Designing a nanobody against a VOC family protein

The target is a VOC family protein from Anaerococcus, possibly one domain of it: MAVGITFKNGECLDAVDYYCEVFDLEKPKTIFKYSDFKEFKHPEKIKNRIYLTYLEIYGNKIYMQDTTIDENLSNGNNVKIVIETSADDLYKSYMNFRKDSRVIMEPQKVNSKLLTTLVDKYDIGWQFIADLPK

The starting nanobody, numbered sequentially along its chain, is: QVQLQESGGGLVQPGGSLRLSCAASGSISGFDHLGWYRQPPGKQREWVATIETDDDTYYADSVKGRFAISRDNAKNTVYLQMNDLKPEDTAVYYCNAYLSGEDSWGQGTQVTVSS

Folding the sequences together gives this model.
């Protein structure tokens, strides 16, 4: 299973840059714009919007795109991207996210797991889960 | 609010070691976490290491195996032992204490790794 994120206001490329900083990633090699596909008829104003790209975040492919119609996109708060990774990666993500995010749950230890939950500046919910060493 | 003061920075050759100290004006045992950050020249401040109240430690990838965070609650002091230093470790190092949504920061100490 893979996760997809859709952005308003043509913000996808900026969000890609932001997540690359947060997760210490190189920028993606492949970025498709709506204008890269002759088959797609589109308004001139969205030609440079991102049709598709992805990042690999702790071994998970996260697909990213811009909406073509901002009014058709509605942000919710009841779905989160959950990533299982190492405790050090969890802390890296928490520390890099927290200055621009609303922290819902600070890193907490529950049943030999470390967990943290936050909502980033694009209103995307994240949860990181790690196994603690025994 | 706790006041933090770093010391131990300086000029060191690649492969060398330094030990940073962070003296707190009060008890450090009650903070949610204590840590070290650094700001390389022309870059944003980045996380380096964290120590929790139960002494569990966490490290950025770039310093794992080379740096060790520790603390002495009796002396209200946090330490960062830095070994096998590289030019990329050149930065101003800041001590941080975090409690209930509030960060306290030190003034920073310069570490320069150059031949």
């Amino acid at each position: 299973m893979a996760v997809g994120i859709t952005f308003k206001n043509g913000e996808c490329l900026d969000a890609v840059d932001y997540y690359c900083e947060v997760f210490d990633l190189e920028k993606p090699k492949t970025i498709f714009k709506y204008s890269d596909f002759k088959e797609f008829k589109h308004p001139e104003k969205i030609k440079n919007r991102i049709y598709l790209t992805y990042l690999e975040i702790y071994g998970n492919k996260i697909y990213m795109q811009d909406t073509t119609i901002d009014e058709n996109l509605s942000n919710g708060n009841n779905v989160k991207i959950v990533i299982e990774t190492s405790a050090d990666d969890l802390y890296k993500s928490y520390m890099n996210f927290r200055k621009d995010s609303r922290v819902i749950m600070e890193p907490q230890k529950v049943n030999s797991k470390l967990l943290t939950t936050l909502v980033d500046k694009y209103d995307i919910g994240w949860q990181f889960i790690a196994d603690l060493p025994k | 609010q706790v006041q933090l003061q770093e010391s131990g920075g300086g000029l060191v050759q690649p492969g060398g070691s330094l030990r940073l100290s962070c003296a707190a004006s009060g008890s450090i045992s009650g903070f949610d976490h204590l840590g070290w950050y650094r700001q390389p020249p022309g870059k944003q401040r980045e996380w380096v290491a964290t120590i929790e109240t139960d002494d569990d430690t966490y490290y950025a990838d770039s310093v794992k195996g080379r740096f060790a965070i520790s603390r002495d609650n009796a002396k209200n002091t946090v330490y960062l032992q830095m070994n096998d230093l590289k030019p990329e470790d050149t930065a101003v190092y800041y001590c941080n204490a975090y409690l209930s949504g509030e960060d306290s920061w030190g003034q920073g100490t310069q570490v320069t790794v150059s031949s």

All structures and outcomes here are computed predictions, with none measured by experiment.

1. The first mutant, T50R+Y58Q, is predicted to bind far worse than the starting design, which remains the template, meaning the best design so far. In the template's CDR2, T50 lies against target Y91 and M95, and Y58 covers target A87, Y91 and L114. The mutant cannot be placed reliably on the target. Crowding by arginine or loss of the aromatic ring could be responsible.

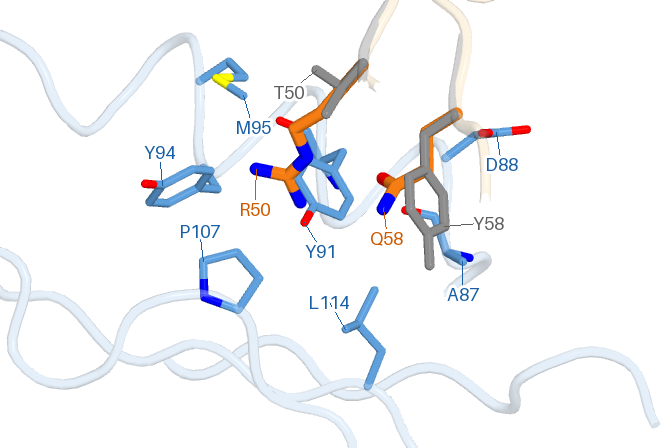
T50R+Y58Q overlaid on the template's pose near target A87, Y91, M95 and L114, with old side chains gray, new ones orange and target residues blue. Each close-up shows one of several predicted models, with close polar atoms joined by dashes; a bond that most other predictions lack is treated as absent in the text.

2. N96R greatly reduces predicted binding. Binder N96, in CDR3, only grazes target R98, and with arginine there the model finds no dependable binding arrangement. A longer, positive side chain probably crowds or repels the target's arginine.

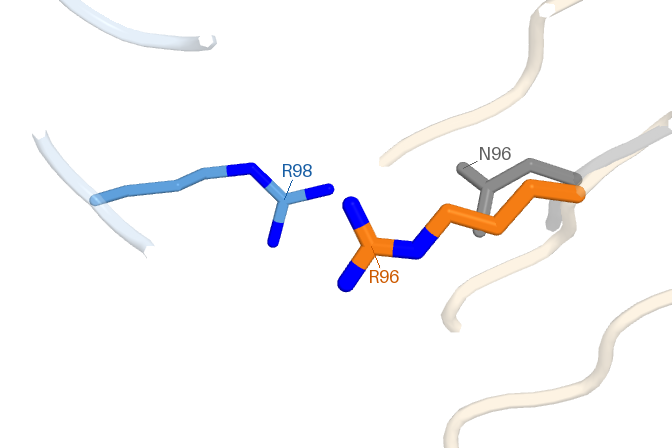
N96R overlaid on the template's pose beside target R98.

3. With E52V+D103G, predicted binding is essentially unchanged, and the template stays. In CDR2, valine replaces a hydrogen bond to target Y91 with nonpolar contact, while glycine in CDR3 gives up the salt bridge to target R98. Binder Y37 trades its hydrogen bond to target R98 for contact with target M95, and binder Y98 loses touch with target E106. These polar links appear dispensable, or else the new packing offsets their loss.

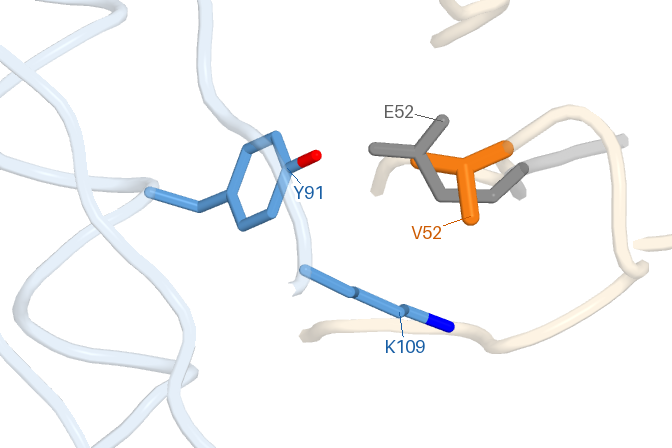
E52V with target Y91 and K109.

4. Y58D+Y59P comes out far behind in the prediction. In the template, Y58 rests on a largely nonpolar patch and the backbone of Y59 hydrogen-bonds to target D88; the mutant's placement is uncertain. Aspartate would put a negative charge near target D88, and proline may distort the end of CDR2.

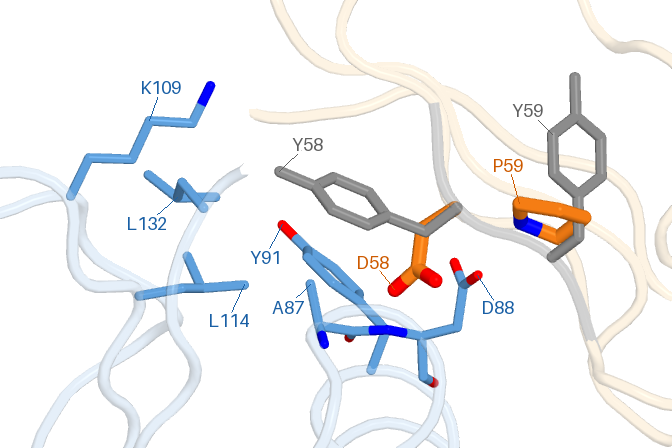
Y58D+Y59P overlaid on the template's pose near target A87, D88, Y91 and L114.

5. D56M+Y58L is much less likely to bind, by the model. Methionine cannot keep the salt bridge from binder D56 to target K109, and leucine removes the ring at binder position 58. No trustworthy complex emerges, so it is only a suggestion that hydrophobicity alone cannot replace that tyrosine.

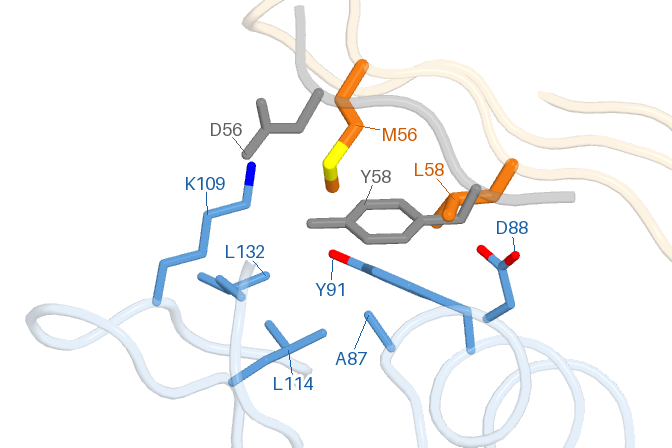
D56M+Y58L with target A87, Y91, K109 and L114.

6. D56Y+G101S is predicted to bind better and becomes the template. In CDR2, Y56 exchanges a salt bridge with target K109 for packing against target K109 and L132, while binder E52 picks up a salt bridge to that lysine. In CDR3, S101 just brushes target E106, where glycine had no stable contact. The ring plausibly adds buried surface while a neighbor takes over the charge pairing, although the two edits are not tested separately.

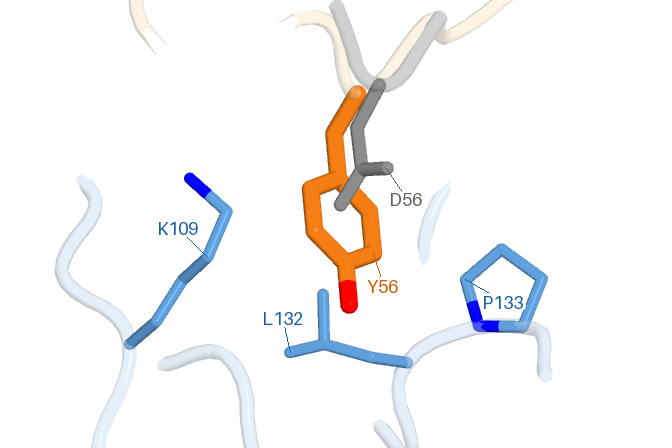
D56Y with target K109, L132 and P133.

7. Y58R+Y98N sharply reduces predicted binding relative to the new template. Two binder rings go at once: Y58, and Y98 in CDR3, which lies against target R98 and E106 and hydrogen-bonds to the latter. Lost aromatic packing is a reasonable explanation, but the modelled complex is too uncertain to show new contacts.

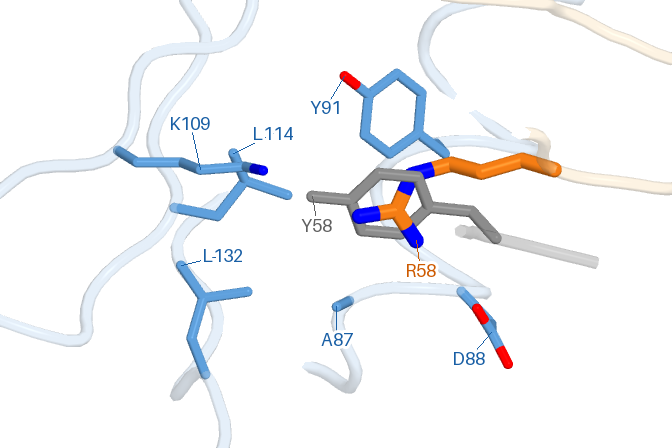
Y58R with target A87, D88, Y91 and L114.

8. D54N+Y56E is predicted to bind far worse. Binder D54, in CDR2, both rests against target K109 and pairs with its charge, whereas asparagine hardly reaches it. The new E56 forms a salt bridge to that lysine, but the tyrosine's packing on target K109 and L132 disappears, as does the bridge from binder E52. One new charge pair apparently cannot repay these losses.

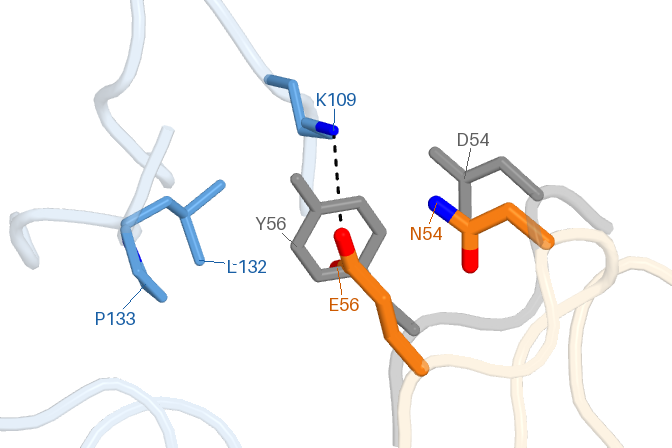
D54N+Y56E with target K109, L132 and P133.

9. Y56H+Y59R comes out about level in the prediction and is not kept. The smaller histidine holds contact with target K109 but not L132. Binder R59 preserves the backbone hydrogen bond to target D88 and adds packing and a salt bridge there. A gain may cancel a loss, or both edits may matter little.

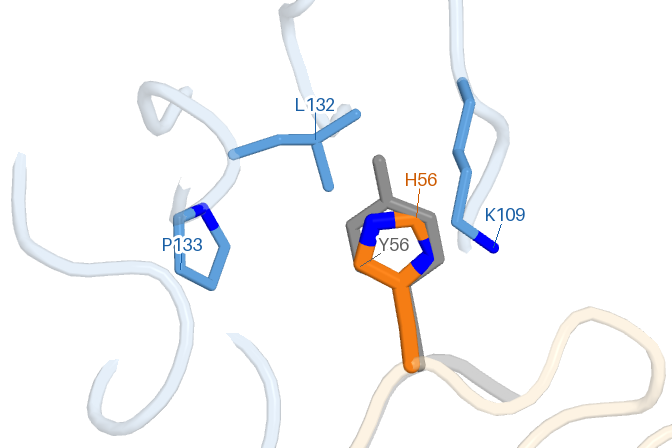
Y56H with target K109, L132 and P133.

10. D54E+Y56M leaves predicted binding roughly unchanged, so the template stands. Glutamate retains the salt bridge to target K109 without aspartate's packing, and methionine touches target P133 instead of K109 and L132. Binder E52 also lets go of target Y91. Set beside mutant 8, this suggests that the region tolerates changes of shape when binder position 54 stays acidic and 56 stays bulky and uncharged.

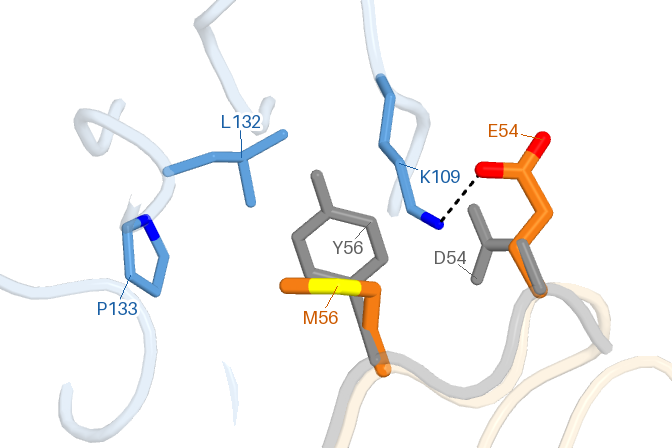
D54E+Y56M with target K109, L132 and P133.

11. By the model, Y58R+Y98T is far less likely to bind. As in mutant 7, the rings facing target Y91 and target E106 are both removed, and no convincing placement is found. Having threonine instead of asparagine at binder position 98 does not rescue the combination.

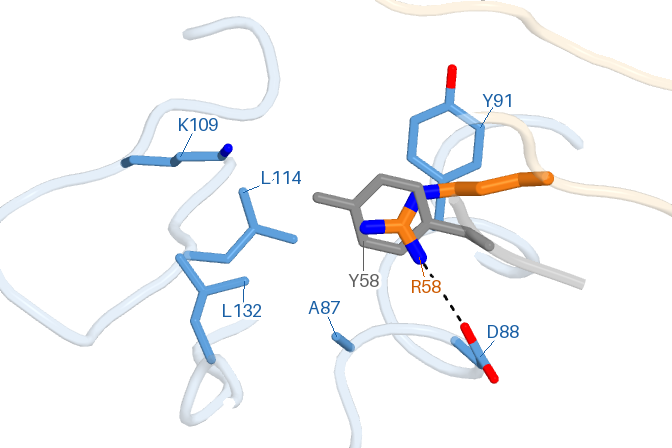
Y58R with target A87, Y91, L114 and L132.

12. E52D improves predicted binding and is carried into the template. Glutamate touches and hydrogen-bonds to target Y91 while also pairing with target K109; aspartate, shorter by one methylene, keeps just the salt bridge. This single edit accounts for the gain, yet the contacts do not explain it. Perhaps the less flexible acid holds the lysine at a lower cost in conformational freedom.

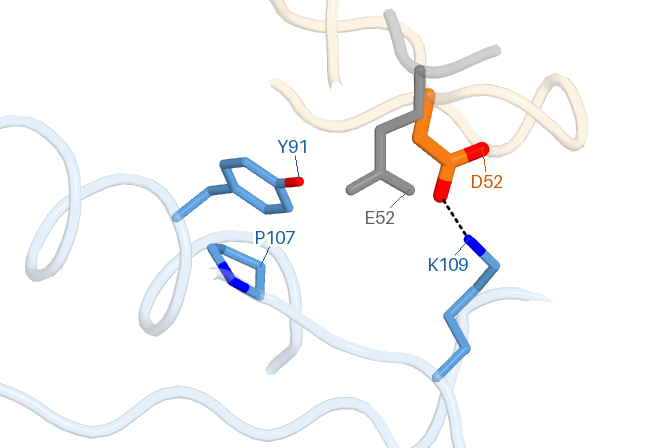
E52D with target Y91, P107 and K109.

13. Y98F is predicted to bind about as well as the template and is not adopted. Phenylalanine still lies against target R98 and E106 but lacks the hydroxyl for hydrogen bonding to the glutamate. That bond therefore seems to contribute little.

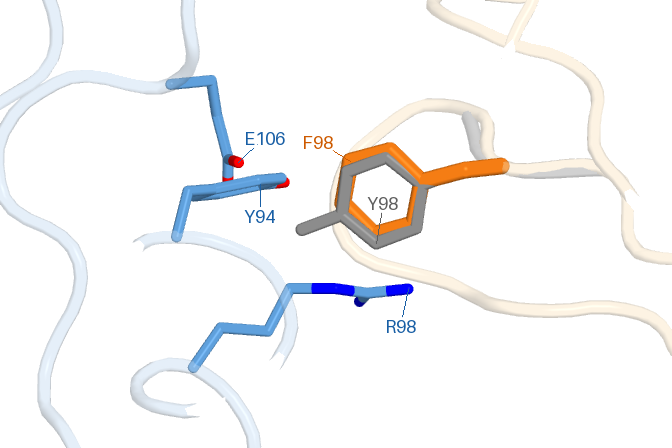
Y98F with target Y94, R98 and E106.

14. Y56L+Y58N falls far behind in the prediction. The template's Y56 now reaches target K109, L132 and P133, of which leucine loses L132. Binder N58 keeps target A87 and Y91 and gains contact and a hydrogen bond with target D88, but gives up the tyrosine's reach to target L114 and P133. The new polar bond seems a poor substitute for this nonpolar coverage.

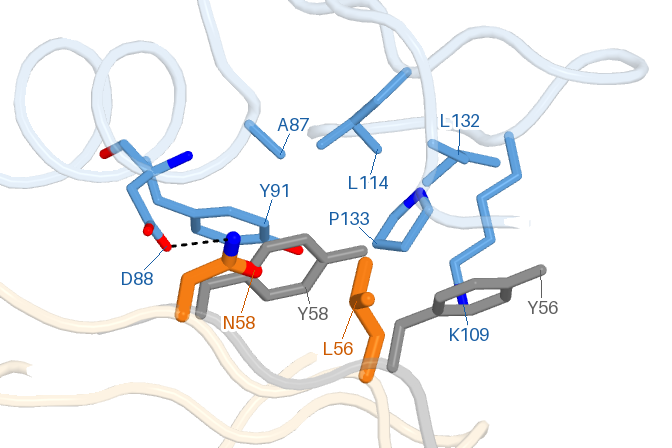
Y56L+Y58N with target D88, Y91, K109, L114, L132 and P133.

15. H33R+Y98F comes out ahead in the prediction, and both edits enter the template. In CDR1, arginine keeps histidine's packing and hydrogen bond with target Y94, adds contact with target Y91 and forms a salt bridge to target E106, despite approaching the positive target R98. Binder F98 touches only target E106. Binder Y37 swaps its hydrogen bond to target R98 for contact with target M95, which binder T50 releases. Since Y98F alone was neutral on the same template, H33R probably supplies the gain through its longer reach and its charge.

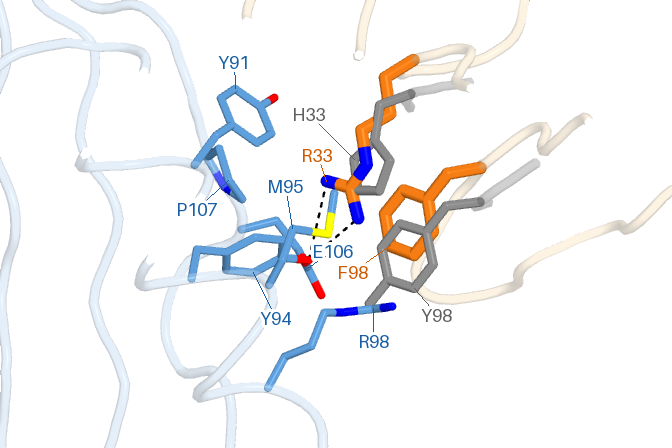
H33R+Y98F with target Y91, Y94, M95, R98 and E106.

16. For Y58I+Y59R, predicted binding is greatly reduced. Isoleucine sits against target D88, Y91 and K92, leaving the tyrosine's other partners, target A87, L114 and P133. Binder R59 only skims target K92 and loses the backbone bond to target D88. Binder W47 and T50 both come off target Y91, and new hydrogen bonds from binder D52 and Y56 apparently do not compensate. Y59R was tolerated in mutant 9, which points toward Y58I as the cause.

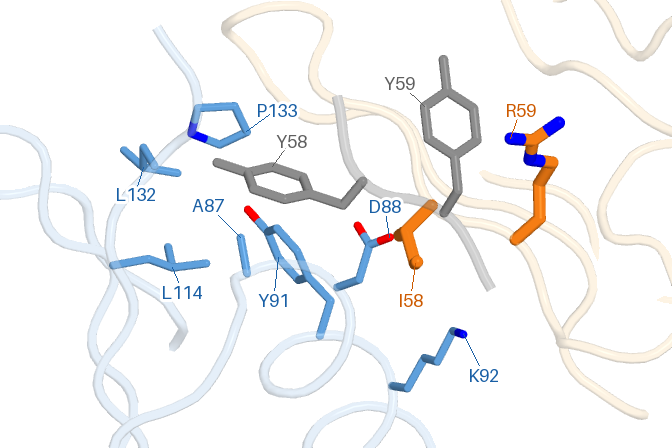
Y58I+Y59R with target A87, D88, Y91, K92, L114 and P133.

17. Y58P+Y59R is predicted to bind much worse. Of the tyrosine's partners, proline retains only target Y91, and binder R59 has no lasting contact in place of the bond to target D88. Again binder W47 and T50 leave target Y91, while binder D52 gains a hydrogen bond to it. Losing the ring, possibly together with backbone strain from proline, seems to unsettle the surrounding interface.

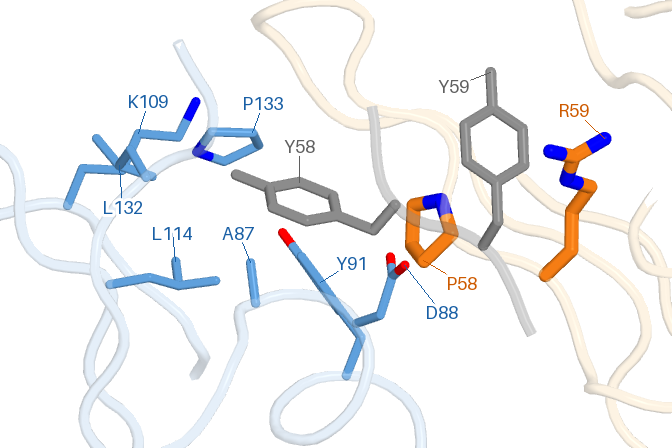
Y58P+Y59R with target A87, D88, Y91, L114 and P133.

The best design overall is mutant 15, which carries H33R+E52D+D56Y+Y98F+G101S. It is predicted to bind far better than the start, with moderate confidence in its modelled interface.

Its sequence is: QVQLQESGGGLVQPGGSLRLSCAASGSISGFDRLGWYRQPPGKQREWVATIDTDDYTYYADSVKGRFAISRDNAKNTVYLQMNDLKPEDTAVYYCNAFLSSEDSWGQGTQVTVSS

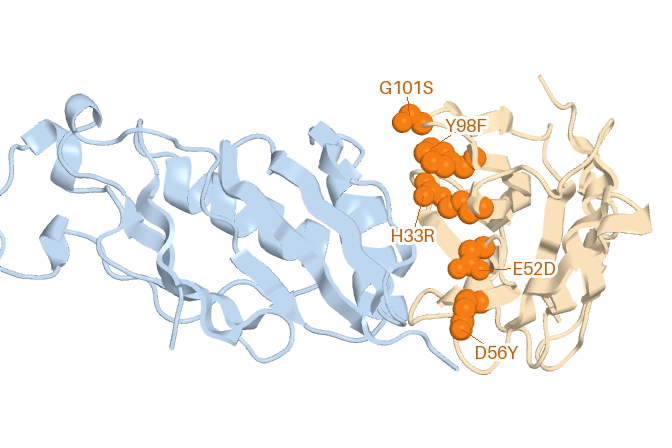
The whole final complex, with the target pale blue, the binder pale orange and side chains that differ from the start as orange spheres.

The predictions favor a binder that covers the target's helical face around Y91 and M95, using framework Y37 and W47 together with T50 and Y58 of CDR2. Tyrosine at binder position 58 looks especially valuable, since it spans target A87, Y91, L114 and P133. Every mutant replacing it falls far behind, although each also carries a second edit. Beside it, position 56 suits a bulky, uncharged side chain, with tyrosine reaching target K109, L132 and P133.

Around this core, the predictions favor complementary charges. Target K109 is met by aspartate at binder position 52 and either acid at 54, and target E106 by arginine at 33, which also holds target Y94. Binder K64 and the backbone at 59 engage target D88, while binder D103 pairs with target R98, a link that may be dispensable. Binder position 98 accepts tyrosine or phenylalanine. The changes to avoid, by the model, are replacing Y58, placing arginine at 96 next to target R98, and removing the acid at 54 together with the ring at 56.